Q: A lone histidine sits among the arginines at this site on an ANTAR domain-containing protein from Nocardioides. The target sequence is: MAIINEKSAADLETVNTQLQRALDSRVVLEQAKGIVANAGEVNVRDAFVLLRHYARDHGRKLTDVAAEVVSRDLRSTTVLEHARARLS

The binder is a nanobody, numbered sequentially along its chain, and it starts as: QVKLQQSGGGLVQPGGSLRLSCAASESISNAIFMGWYRQAPGNQRELVATISGRRRTKYADSVKGRFTISRDNAKNTVYLQMNNLEPGDTAVYYCNLLRVDDDEEPRNYWGQGTQVTVSS

A model of the two together, with the target as the first chain:
């Protein structure tokens, strides 16, 4: 019977944790894109561009902005209005 | 760079109608939003109407029921039909386009402005 040594088990646990975090972040981003797309009645690609634009202009991580949209701490209308035209 | 060419406008009596047009030099099928803004002398510019890529419309309360925004993607043109005009509608009207450019950045473009004057 092969015994998994402690180092190999720790490596697997680390990789599993990193995969779960990546999956969670992707799910949150897809949810945020859906919320913004629905609120603005725009396609999902444009919703992503608007989210990215907002995050960049505020010096924030895209995944953090997305999480705030999903939690409603950041309203989707705020993201949509940020891109709204100004004369200068 | 997209150019927006506006047409329409002019002098009209109260209760009259006008149709504003805004023709884009490139396709508007990828527009995130198109809209109309207006600015009277001494006032801040105000949003009049917007239409999204999925044709969701929004209107300022002051024009609801009187103005209609529409778009014709085949002609790369957005319209503002203005009915039952009032002296308070007197302003320069500006067409606006928000779209994603080739570098995947959202950008706003403006028309040159069209004067609308409502007076008896």
């Amino acid at each position: 019977m092969a015994i998994i040594n402690e180092k190999s088990a720790a490596d697997l646990e680390t990789v599993n944790t990193q995969l779960q975090r990546a999956l969670d972040s992707r799910v949150v981003l897809e949810q945020a894109k859906g919320i913004v797309a629905n609120a603005g009645e725009v396609n999902v690609r444009d919703a992503f561009v608007l989210l990215r634009h907002y995050a960049r202009d505020h010096g924030r991580k895209l995944t953090d902005v997305a999480a705030e949209v999903v939690s409603r701490d950041l309203r989707s209308t705020t993201v949509l209005e940020h891109a709204r035209a100004r004369l200068s | 760079q997209v150019k927006l060419q506006q047409s329409g406008g002019g002098l009209v009596q109260p209760g009259g109608s006008l149709r504003l047009s805004c023709a884009a030099s490139e396709s508007i099928s990828n527009a995130i939003f198109m809209g109309w803004y207006r600015q009277a002398p001494g006032n801040q510019r105000e949003l009049v109407a917007t239409i999204s890529g999925r044709r969701r419309t929004k209107y300022a309360d002051s024009v609801k029921g009187r103005f209609t925004i529409s778009r014709d993607n085949a002609k790369n043109t957005v319209y503002l039909q203005m009915n039952n005009l009032e002296p308070g509608d007197t302003a320069v009207y500006y067409c606006n386009l928000l779209r994603v450019d080739d570098d995947e950045e959202p950008r706003n473009y403006w028309g040159q402005g069209t004067q609308v004057t409502v007076s008896s």

What kind of evidence is there on changing it?

A: All the structures and outcomes are computed predictions, with no experimental check. Each trial is compared with the best design so far, the parent sequence.

Q: Would N30F, in CDR1, make the binder better?

A: Probably not; it looks unchanged. Neither asparagine nor phenylalanine keeps a steady hold on the target here, and N30 stays.

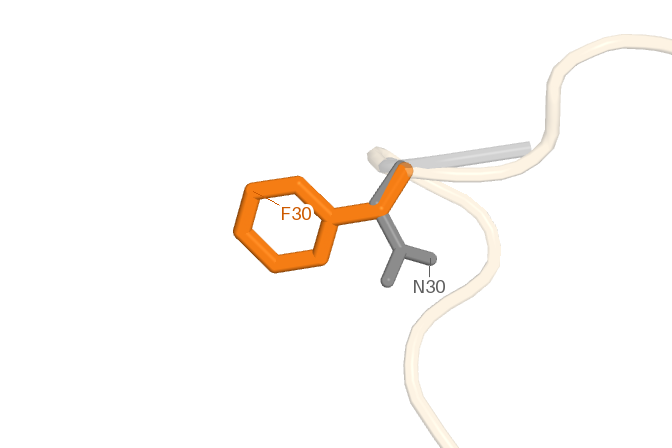
N30F, with the old side chain gray and the new one orange; target residues, blue in close-ups, are too distant to appear. Only one of the repeated predictions is pictured each time, with dashes for its possible hydrogen bonds; a bond that most other predictions lack is treated as absent in the text.

Q: How is the thermodynamic favourability of binding affected by T50I/D101G?

A: It is predicted to go up, and both swaps enter the parent sequence. In CDR2, either residue at 50 only grazes target R84, while 101 in CDR3 has no steady contact. Binder R56 gains a salt bridge to target E41, so the benefit may be indirect.

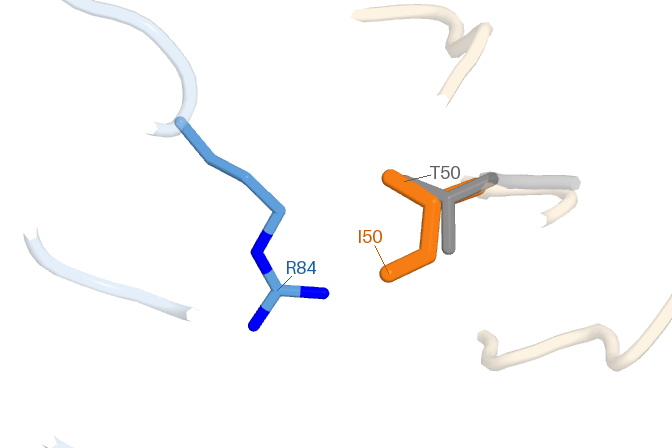
T50I beside target R84.

Q: Is F33L/E104W a gain or a loss for binding, in your view?

A: Seemingly a large loss, with no reliable pose predicted. In the parent sequence, F33 in CDR1 rests against target V42, L80 and R84, and the backbone of E104 in CDR3 hydrogen-bonds to target R52. Either shrinking the first or making the second bulky and neutral could be responsible.

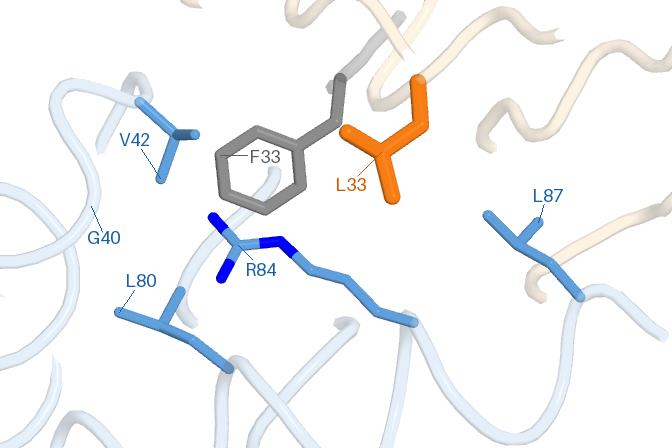
F33L with target V42, L80 and R84.

Q: Compare L98A/N108K with the parent sequence: which binds more tightly?

A: The parent sequence is expected to. Its CDR3 sets L98 against target A83 and R84, while N108 hydrogen-bonds to the backbone of target A83 and A85. In the variant's shifted pose, the lysine lies against target L87, which the alanine scarcely reaches. Lost packing and lost hydrogen bonds may both contribute.

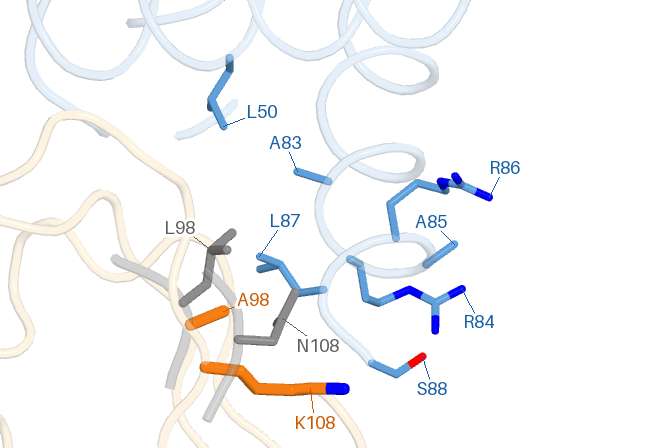
L98A/N108K with target A83, R84, A85 and L87.

Q: Would E105Y/P106W, also in CDR3, make the binder better?

A: Probably not; it looks far worse, and no dependable pose emerges. Binder E105 normally hydrogen-bonds to target H53, the lone histidine, and pairs with target R56. Binder P106 nestles among target V49, L50, H53 and A83. Large aromatics may fit poorly where an acid and a compact, rigid ring sit.

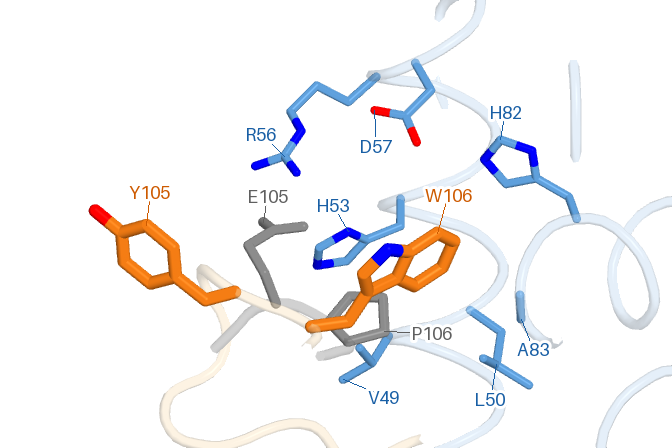
E105Y/P106W with target V49, L50, H53 and R56.

Q: What does F33Q/S52E/N108H do to the favourability of binding?

A: It goes up in the prediction, and all three swaps carry forward. The pose shifts, and Q33 trades the phenylalanine's contacts with target V42 and L80 for packing and a hydrogen bond to the backbone at A85, still touching R84. In CDR2, S52's hydrogen bond to the backbone of target E41 gives way to a salt bridge between E52 and target R84. H108 loses the asparagine's hydrogen bonds. The new charge pairing plausibly helps, but no swap is isolated.

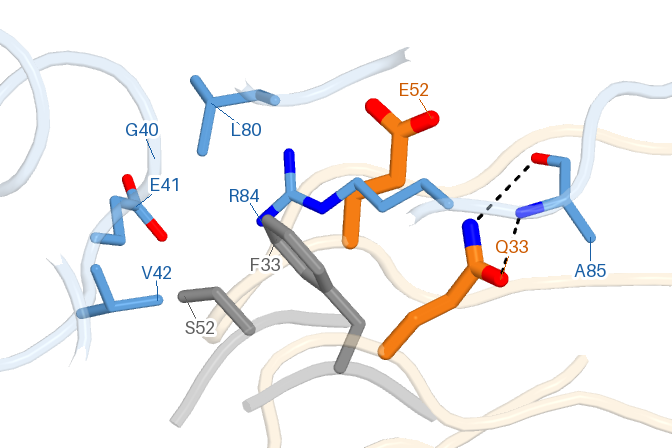
F33Q/S52E with target E41, V42, L80, R84 and A85.

Q: Is I50P/E105F/P106Q a gain or a loss?

A: A large predicted loss. The binder moves, P50 and F105 have no lasting contacts, and the salt bridge to target R56 disappears. Q106 leaves target V49 and H53 and hydrogen-bonds to the backbone of A83. Proline, lacking a backbone NH, may also disturb the binder's strand at 50.

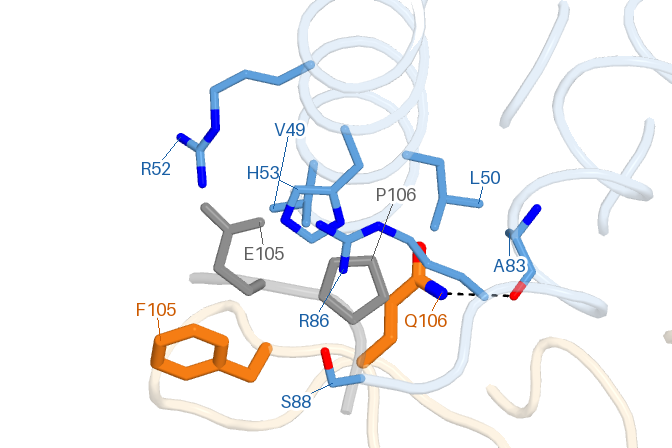
E105F/P106Q with target V49, L50, H53, A83 and R86.

Q: Which binds more tightly, Q33R/E105Y or the parent sequence?

A: The parent sequence, by a wide modelled margin. In an altered pose, R33 loses the hydrogen bond to target A85 and lies against the similarly charged R84. Y105 reaches target H53 and R86 but forfeits the salt bridge to target R56. Making the binder more positive probably suits this arginine-rich surface badly.

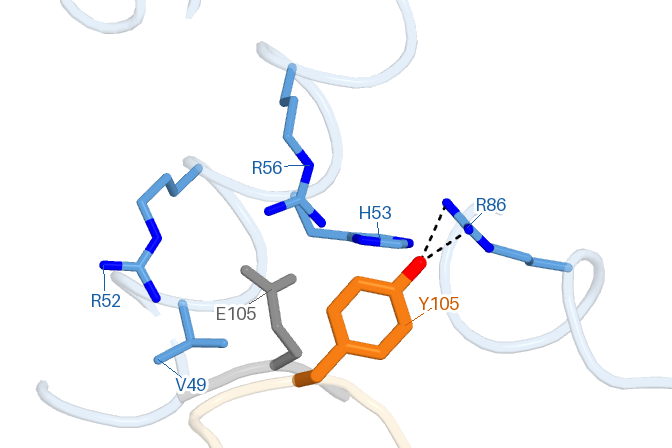
E105Y with target H53, R56 and R86.

Q: Would L98M/V100Y, in CDR3, improve the binder?

A: Probably not; it looks far worse. Y100 extends the valine's contacts with target D46 and V49 to L50 and H53, but M98 merely brushes target A83, and binder I32 loses target L50 and R84. The added bulk may displace its neighbours.

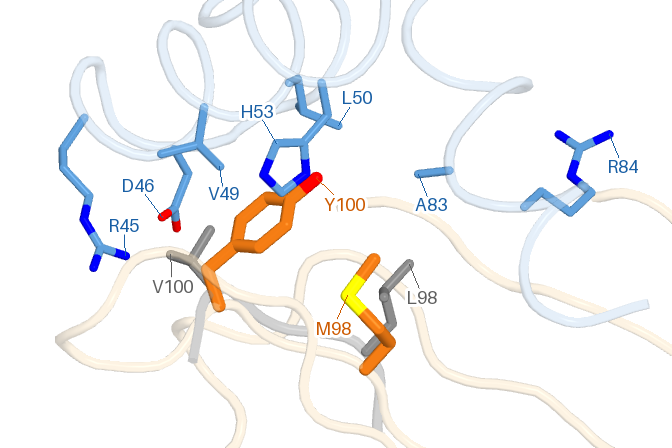
L98M/V100Y with target D46, V49, L50, H53 and A83.

Q: How does the reversion I50T affect the favourability of binding?

A: It is predicted to go down. Isoleucine lightly touches target A85 and L87, whereas threonine has no steady contact, and the hydrogen bonds from binder I32 and Q33 to target R84 and A85 vanish. This single swap suggests that a hydrophobic side chain at 50 supports the surrounding interface.

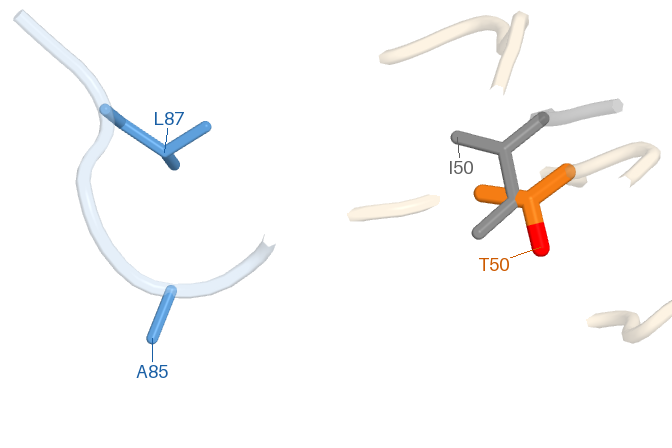
I50T with target A85 and L87.

Q: Would you call A31M/Q33T/V100T a gain or a loss?

A: Seemingly neither; the prediction is a wash, and the parent sequence stands. Position 31 in CDR1 stays clear of the target, T33 drops the glutamine's contacts, and T100 hydrogen-bonds to target D46 while keeping V49. Binder I32 exchanges target R84 for V42 and D46, so gains may offset losses.

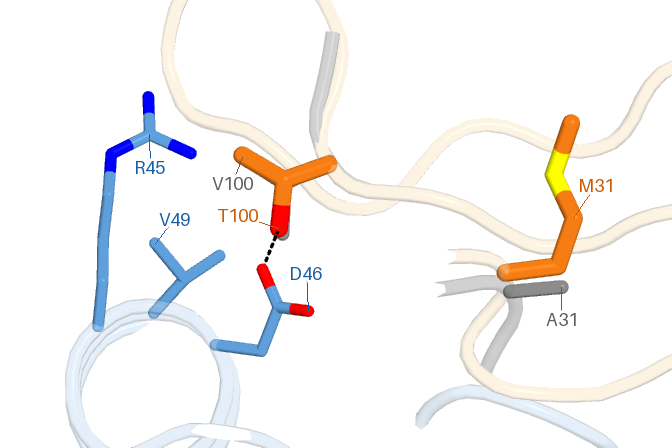
A31M/V100T with target R45, D46 and V49.

Q: Compare K58P/Y59F, in CDR2, with the parent sequence: which is tighter?

A: The parent sequence is predicted to be much tighter. Binder K58 and Y59 only skim target L87, so losing those contacts explains little. Binder I32 also lets go of target R84, perhaps because proline distorts the strand, though Y59F could contribute.

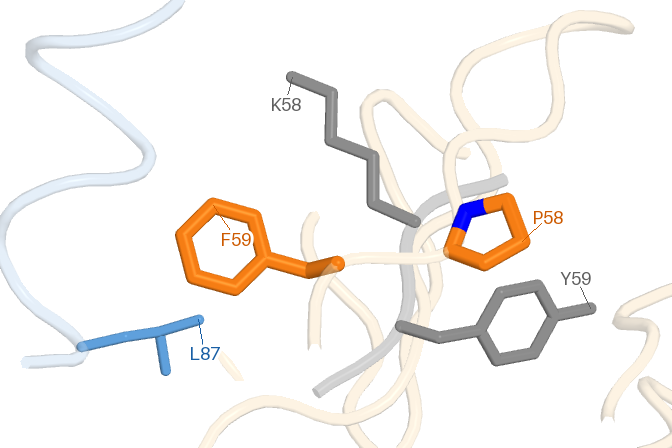
K58P/Y59F with target L87.

Q: Would G53Y/K58I/E105D make the binder better?

A: Probably not; it looks far worse. The shorter D105 retains the salt bridge to target R56. In CDR2, Y53 leans on target E41, which glycine hardly meets, and I58 grazes target R84. The pose shifts and CDR1 loses its hydrogen bonds to target R84 and A85. Crowding at binder position 53 is one possible cause.

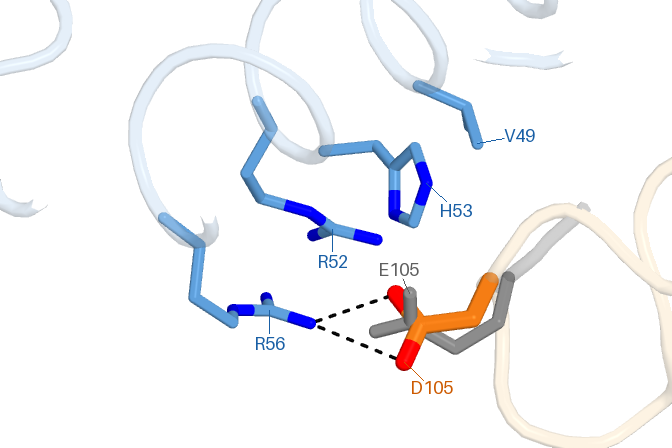
E105D with target R52, H53 and R56.

Q: How is the favourability of binding affected by K58G alone?

A: It goes up, as modelled, and G58 joins the parent sequence. Like lysine, glycine only skims target L87, but binder I50 now settles against that leucine, and binder E104 gains a salt bridge to target R45. Removing the side chain may make room in a way that proline and isoleucine do not, though those come with other swaps.

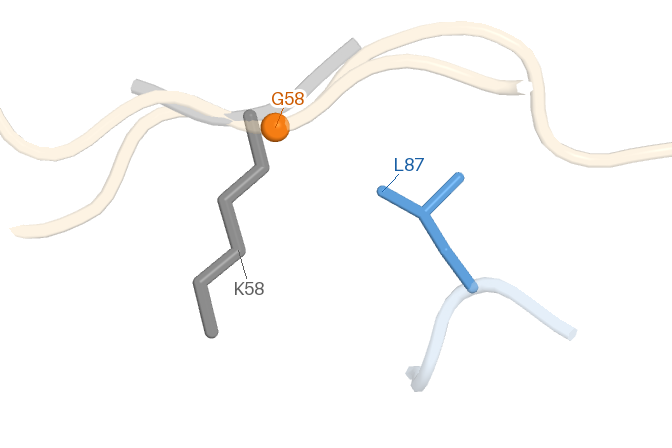
K58G beside target L87.

Q: Is Q33F/R56K/P106V a gain or a loss for binding?

A: A large loss is predicted. The pose changes, and F33 regains target L80 but loses A85. In CDR2, K56 fails to keep the arginine's salt bridge to target E41, and V106 holds target H53 without V49. Preserving charge or approximate size may not preserve geometry, though the blame cannot be divided.

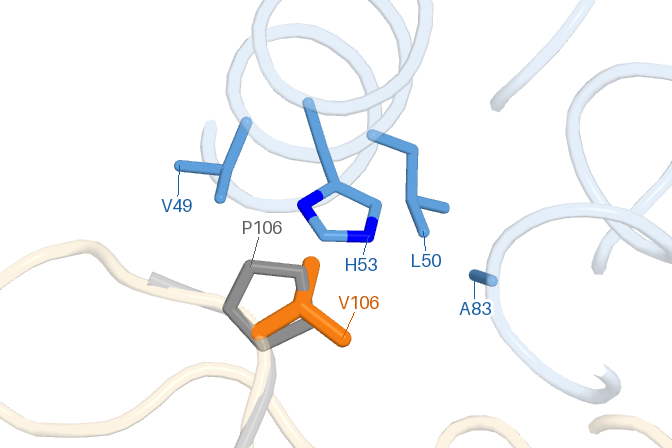
P106V with target V49, L50, H53 and A83.

Q: Which binds more tightly, E104N or the parent sequence?

A: Neither; they look equivalent in the prediction, so E104 stays. Asparagine gives up the salt bridges to target R45 and R52, but its backbone still hydrogen-bonds to R52. Those bridges may add little, as is common where water competes for charged groups.

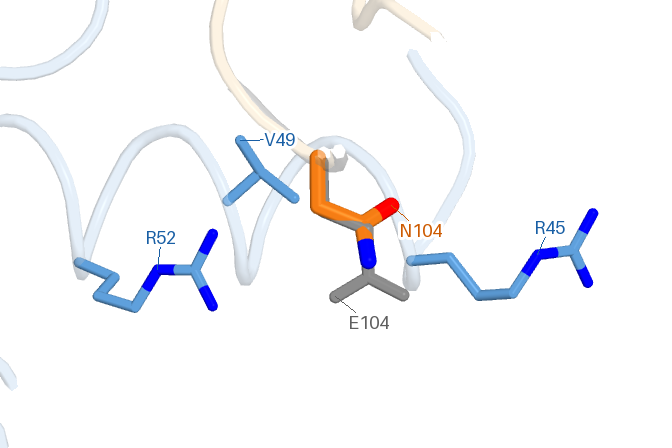
E104N with target R45, V49 and R52.

Q: Which design comes out best overall?

A: The one carrying F33Q/T50I/S52E/K58G/D101G/N108H, which has a confidently modelled interface and is predicted to be far better than the start: QVKLQQSGGGLVQPGGSLRLSCAASESISNAIQMGWYRQAPGNQRELVAIIEGRRRTGYADSVKGRFTISRDNAKNTVYLQMNNLEPGDTAVYYCNLLRVGDDEEPRHYWGQGTQVTVSS

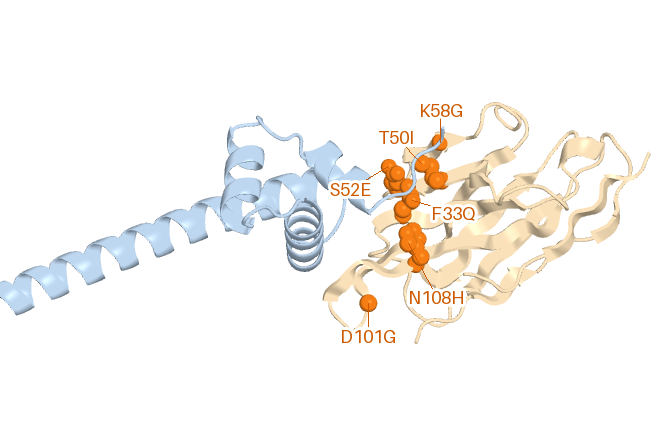
The whole final complex, with the target pale blue, the binder pale orange and side chains that differ from the start as orange spheres.

Q: What does this target want from a binder?

A: Around target R84 and A85, the predictions favor an acid at binder 52, a hydrogen-bonding glutamine at 33 and aliphatic packing from I32 and L98, although threonine at 33 is tolerated in one combination. By target L87, they favor hydrophobic binder residues L47 and I50, with glycine at 58. The choices at 50 and 58 have the support of single swaps.

Along the target helix bearing V49 and H53, they favor compact binder residues, V100 and P106, with E105 facing target R56. The binder's own R56 pairs with target E41, while its position 104 offers a backbone hydrogen bond and seems not to need a charge.

They weigh against proline at binder 50 or 58, aromatics at 53, 100 or 104 to 106, and added positive charge at 33 or 108, though each of those warnings rests on combined swaps.